The surface covered by the starting binder, on an SMI1/KNR4 family protein from Bacteroidales, was a largely hydrophobic patch of helices and strands with a polar rim. The 92-residue minibinder laid its fifth helix across the patch and its first helix and following loop along the rim, while its third and fourth helices met the target's N-terminal stretch. All structures and binding outcomes described here were computed, and none was measured.

Target sequence: MEQSIPNLFEIVYSNVGGTKYNVEEQKYMDFIPGFLLIHIDEWISHYRKLAQITNNIYFPILCNYSSDYIAMNGLTGEICEIFHDEESIGVLFKDSNHFFKTLVANYKNNVYFLDDDGYLDYDEDKEYEVASQLNPDVAYWKI

Starting binder, the initial lead: MEPIINFLKREIEAVKAFNDPEDKDLIELLEKSLAFWEEMDKKKDELSYEEIENEFADFLRRDDIKELMRAAPLTSLFIMLVVTVQFYLSYQ

Backbone model:
């Protein structure tokens, strides 16, 4: 059976076209340290893979080449990290708004930065400080 | 339609609980989206899958919806992708 990108996905993506979107550069650059934004062409494939791995509904956001994910739990709305070699699933953020506001705050507070070789890197102590302030109810960020 | 409506209601509650005045446009986007899907749910016995898909495409093409999505583009993108997937899965 032939698979194609649904027309609705294209409309949704075009609406946010104020962000310049270079598909080839995205594949080679981290969106945050260690994770790539999932490409529209691959979204359904990742969605199905997550369902097989977890036996639950997860909506993928970010991945790496090792098939680790940052994804939303479809039942709870929590943003979770899912590692291919771990059975436990870590809750990082209560919802998508907390997730994206923390990402923006990390960039604004230089939690994320380019290292001497031009790769995206991060300051772990600053990450925990920013994330715990914005996500006080999430145990992952507590010392 | 119930999964979409429940998802949007959960997201609205979450954004409102965060209580950031800069989220005004995101809340408006989500409330308009919820109203759209509640209307589609009322008409679900009158409209085909293709007719509902076309109505949603027209909703997304509205200038006010485009502007609201651009105010919080990452969050809006992700939420609307989830809604779109839930719509496609509801008729699979």
């Amino acid at each position: 059976m032939e698979q194609s990108i649904p027309n609705l996905f294209e409309i949704v993506y075009s609406n946010v076209g104020g962000t310049k979107y270079n598909v080839e550069e995205q594949k080679y650059m981290d969106f945050i340290p260690g994770f790539l934004l999932i490409h529209i062409d691959e979204w359904i494939s990742h969605y199905r893979k997550l369902a097989q791995i977890t036996n639950n509904i997860y909506f993928p956001i970010l991945c790496n080449y090792s098939s680790d994910y940052i994804a939303m739990n479809g039942l709870t709305g929590e943003i979770c990290e899912i590692f291919h070699d771990e059975e436990s699933i870590g809750v990082l953020f209560k919802d998508s708004n907390h997730f994206f506001k923390t990402l923006v705050a990390n960039y604004k507070n230089n939690v994320y930065f380019l290292d001497d070789d031009g790769y995206l890197d991060y300051d772990e102590d600053k990450e925990y400080e920013v994330a715990s302030q914005l996500n006080p109810d999430v145990a992952y960020w507590k010392i | 339609m119930e999964p979409i409506i429940n998802f949007l209601k959960r997201e609205i509650e979450a954004v409102k609980a965060f209580n950031d005045p800069e989220d005004k446009d995101l809340i408006e986007l989500l409330e308009k989206s919820l109203a759209f899907w509640e209307e589609m749910d009322k008409k679900k016995d009158e409209l085909s899958y293709e007719e509902i898909e076309n109505e949603f495409a027209d909703f997304l093409r509205r200038d006010d919806i485009k502007e609201l999505m651009r105010a919080a583009p990452l969050t809006s993108l992700f939420i609307m992708l989830v809604v779109t997937v839930q719509f496609y899965l509801s008729y699979q």

The variant with binder substitutions M69K and Y88F scored level with the starting design and was set aside. M69 had rested on target N15 and V16, whereas the lysine found no lasting partner. Without its hydroxyl, residue 88 lost a hydrogen bond to the target's L8 backbone and moved from L8 and F9 to M1 and I44. Gains and losses may have cancelled.

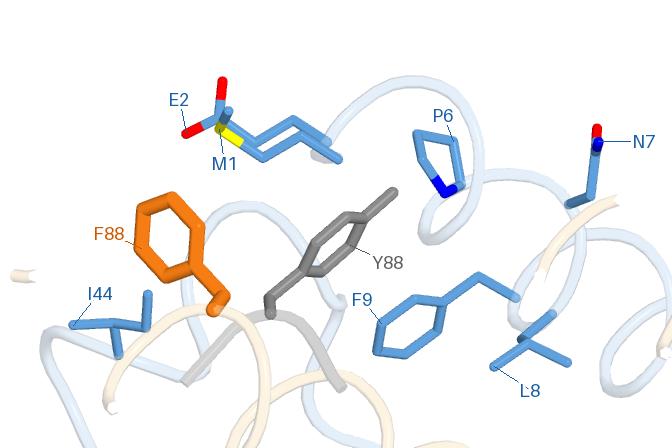
Y88F near target M1, L8, F9 and I44, with the old side chain gray, the new one orange and target residues blue. The close-ups each come from a single predicted structure, whose polar contacts are dashed; the text follows the consensus of the predictions, so the two can differ.

With R70K and T75R, the modelled interaction was essentially unchanged. In helix 4, the lysine gave up R70's hydrogen bond to the backbone of target N15. In helix 5, R75 kept the threonine's contact with target F100 and added hydrogen bonds to S96 and N97, although binder D23 lost its own bond to N97.

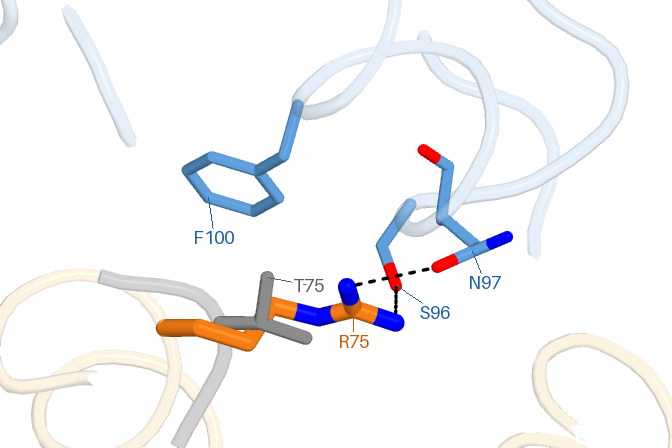
T75R beside target S96, N97 and F100.

R10N and D23G together scored far below the current lead. R10, in helix 1, had hydrogen-bonded to the backbone of target G74 and L75, while D23, in the following loop, had engaged target N97 and K101. Both replacements were shorter and uncharged, and the variant could not be placed reliably, perhaps because two rim anchors went at once.

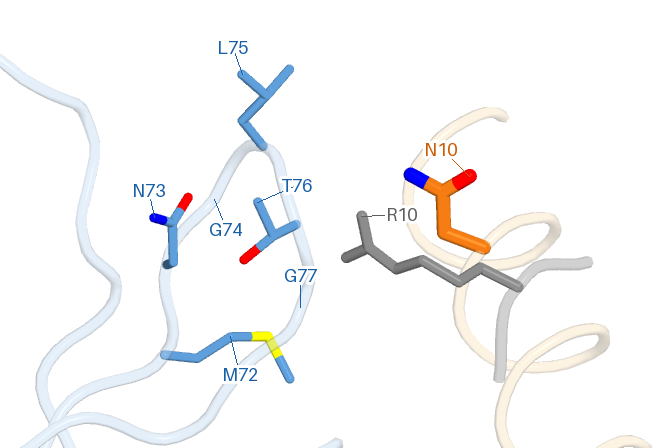
R10N and the target segment from M72 to G77.

The modelled interaction became much weaker with F7Y and D20E. Y7 still lay against target M72, and E20 kept the salt bridge to target K101, though with less packing. Binder R10 and D23 lost hydrogen bonds to target G74 and N97, respectively. The rim may be sensitive to small shifts, but these changes hardly explained so large a drop.

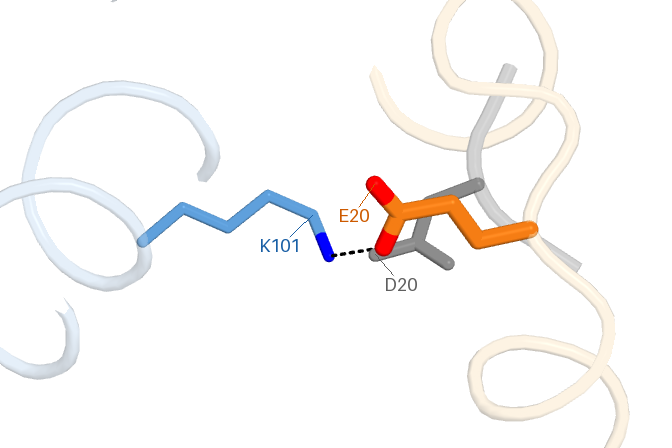
D20E next to target K101.

T75Q with L81D, both in helix 5, scored above the current lead and replaced it. Q75 stayed on target F100 and added a hydrogen bond to N97, plausibly thanks to its longer reach and amide group. Residue 81 exchanged target V12 for W43 while remaining on F9. Those contacts gave no clear reason to prefer aspartate, and neither substitution could be credited alone.

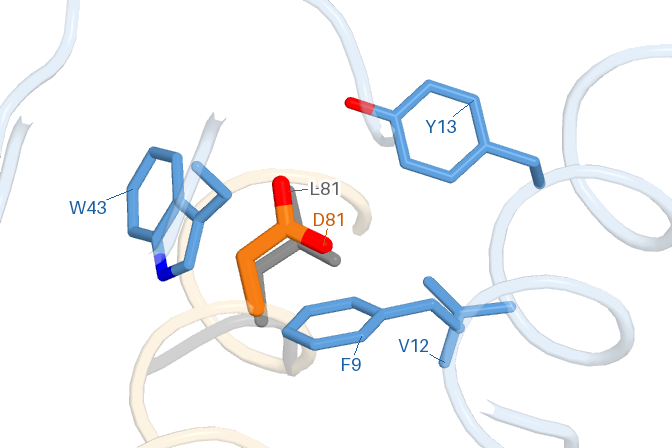
L81D among target F9, V12, Y13 and W43.

Combining E11M with Q92N put the variant well below the current lead. E11, in helix 1, had hydrogen-bonded to target S96, whereas the nonpolar methionine only grazed S96 and M72. The C-terminal Q92 had merely brushed target R48 before that contact vanished, so position 11 seemed the likelier cause.

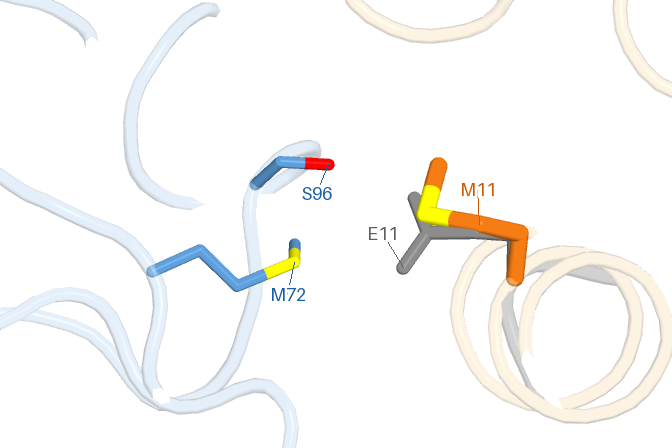
E11M near target M72 and S96.

E11F and L74V made the modelled interaction far weaker. Phenylalanine could not supply the hydrogen bond to target S96, and valine offered less bulk where L74, in helix 5, had met target F31 and F100. No dependable pose emerged, leaving the new contacts unknown.

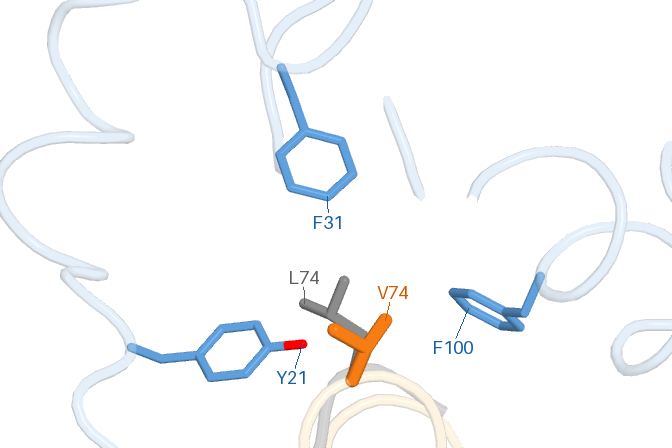
L74V laid onto the earlier design's pose, with target Y21, F31 and F100.

A variant carrying E11Q and L77E scored below the current lead. Q11 preserved the hydrogen bond to target S96 but lacked the charge. In helix 5, residue 77 shifted from target Y13 and V16 to V12 and V16, placing a carboxylate against two valines. Either change could have been costly.

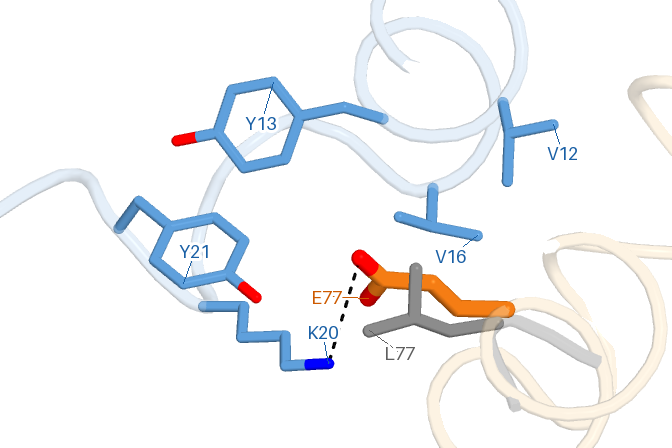
L77E beside target V12, Y13 and V16.

After L60I and L74W, the modelled interaction was stronger, and this variant became the current lead. W74 kept the leucine's contacts with target F31 and F100 and extended to L103, V104 and Y107, suggesting that the large ring filled spare hydrophobic space. In helix 3, I60 kept target I11 and the backbone hydrogen bond to N15 but lost V12. Tryptophan looked the likelier contributor, though it was not tested alone.

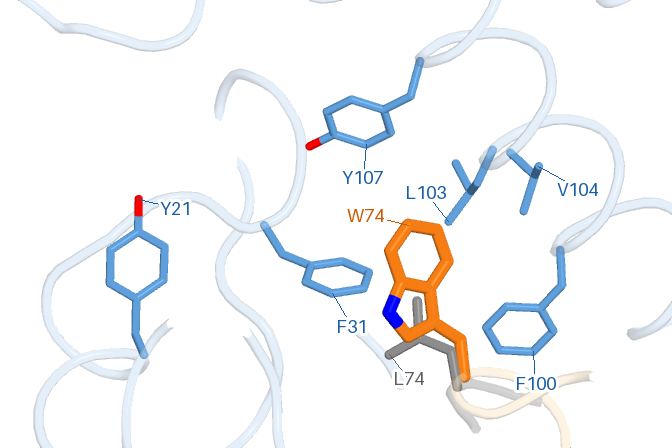
L74W among target F31, F100, L103, V104 and Y107.

The pairing of E11K and D20E scored far below the current lead. It reversed the charge beside target S96 and lengthened the acid that had paired with target K101. The complex was too uncertain for new contacts to be read, and both positions had already figured in losses.

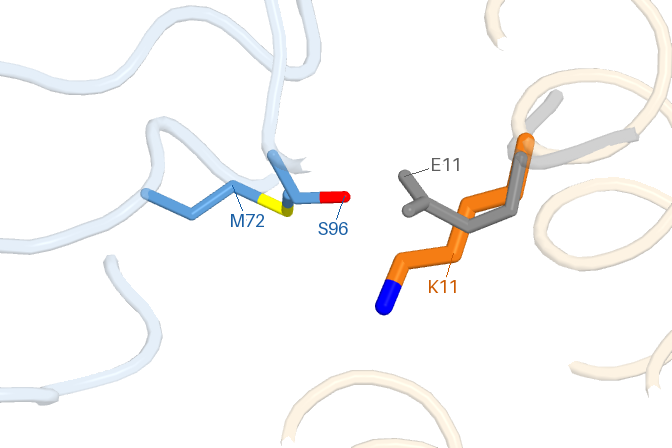
E11K laid onto the earlier design's pose, near target M72 and S96.

D23Y and M80W weakened the modelled interaction sharply. Y23 leaned on target N97 but could not replace the salt bridge to K101, and binder D20 lost its bridge too. W80, in helix 5, simply touched target V12 as methionine had. Leaving K101 without either acidic partner was a plausible cause.

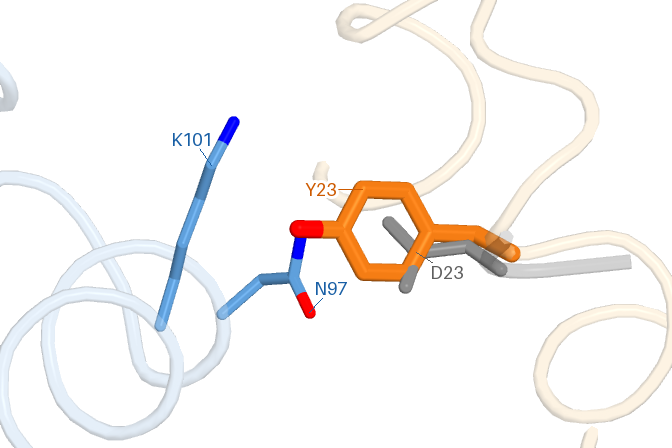
D23Y beside target N97 and K101.

With R10E and E11H, the design fell far below the current lead. E10 lost the arginine's backbone hydrogen bonds to target G74 and L75 and its packing on T76 and G77, consistent with a carboxylate being unable to donate such bonds. H11 still hydrogen-bonded to target S96, so keeping that bond was not enough.

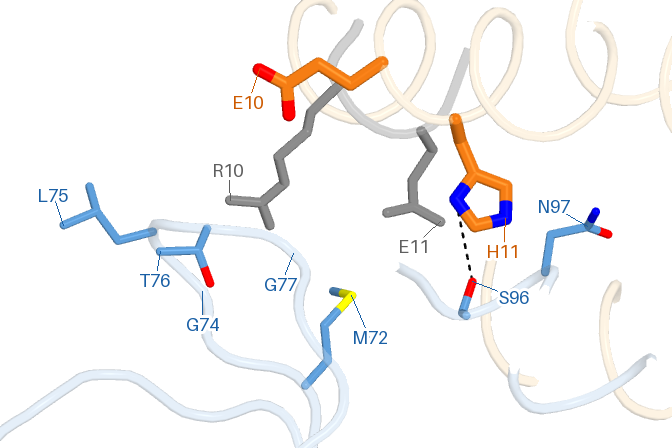
R10E and E11H with target G74, L75, T76, G77 and S96.

The modelled interaction was weaker for F56L with L89G. In helix 3, the leucine kept F56's contact with target L8. Glycine, however, removed the side chain that had rested on target Y47 and may also have loosened the end of helix 5.

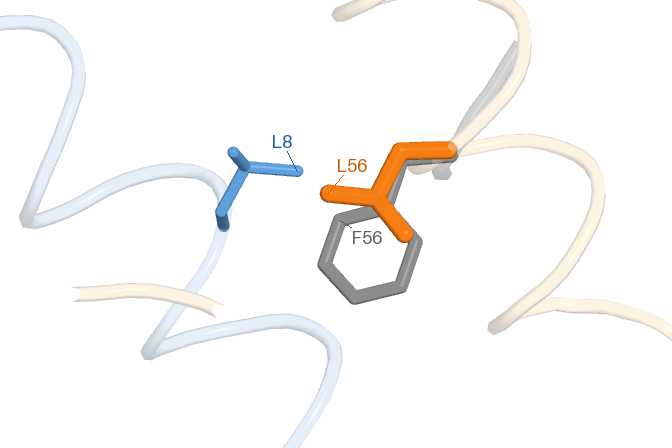
F56L against target L8.

L77K and T84E, both in helix 5, scored above the current lead and were carried forward. Residue 77 left target Y13 and only skimmed L37 and I38, while residue 84 gave up target L8 and F9 without finding a stable partner. The contacts did not explain the gain.

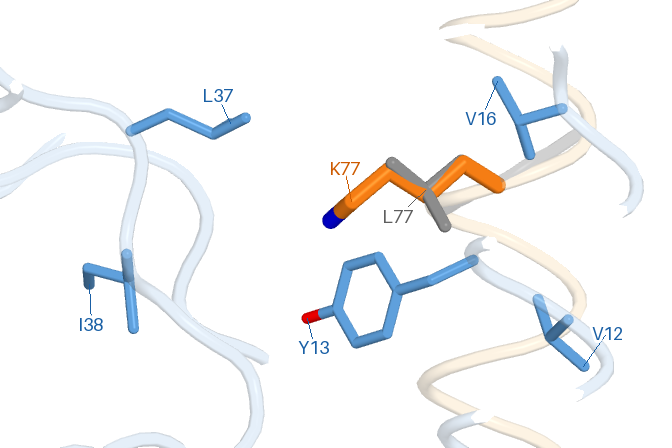
L77K with target V12, Y13, V16, L37 and I38.

Introducing A14N and E55K left the modelled interaction about the same, and the current lead stayed. N14, in helix 1, sat against target D95 as alanine had. Residue 55, in helix 3, had no consistent target contact with either charge.

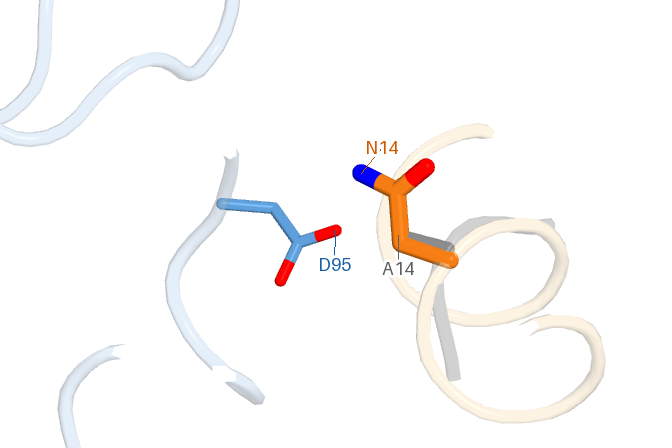
A14N next to target D95.

K66Q with P73E scored far below the current lead. Neither position held a steady target contact before or after, so the contacts offered no explanation. Proline near the start of helix 5 may have helped shape the binder, but that remained conjecture.

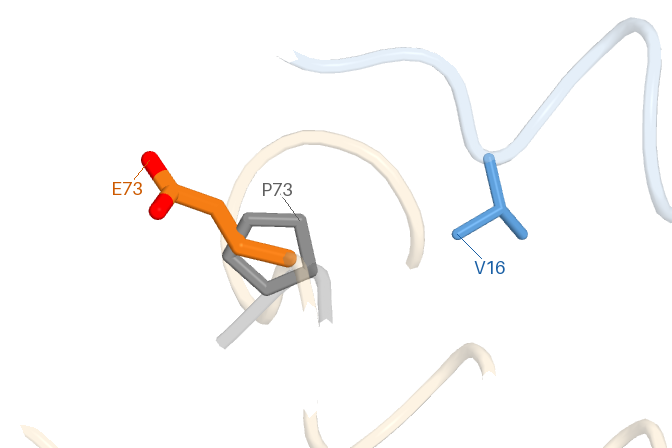
P73E near target V16.

The best design overall carried L60I, L74W, T75Q, L77K, L81D and T84E, and it scored far above the start, with a confidently predicted interface.

Final binder: MEPIINFLKREIEAVKAFNDPEDKDLIELLEKSLAFWEEMDKKKDELSYEEIENEFADFIRRDDIKELMRAAPWQSKFIMDVVEVQFYLSYQ

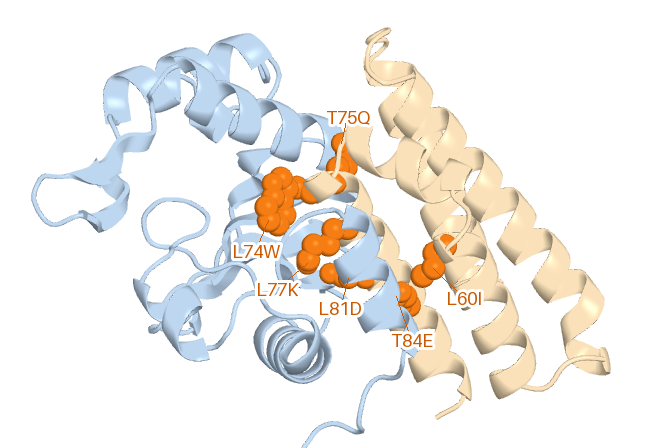
The whole final complex, with the target pale blue, the binder pale orange and the side chains that differ from the start as orange spheres.

On the target's hydrophobic patch, the predictions favored nonpolar and aromatic side chains from helix 5. Binder W74 covered target F31 and F100, although its wider contacts did not persist in the final model. F78 sat on target F59, I61, M72 and F100, joined at F59 by V82 and helix 1's F7, while V85, Y88 and L89 covered target W43, I44 and Y47. Polar residues were accommodated at binder positions 77, 81 and 84, and the original contacts with the target's N-terminal stretch had dropped out of the final interface.

Along the rim, the predictions favored an arginine at binder position 10 for the backbone of target G74 and L75, glutamate at 11 for S96, and glutamine at 75 for S96 and N97. Aspartates at 20 and 23 paired with target K101, with F18 packed alongside. Every variant that replaced binder R10, E11, D20 or D23 scored below its lead, as did those shrinking position 74 or 89 or removing P73. Because substitutions always came in pairs, these are changes to avoid on the predicted pattern, without proof against any single one.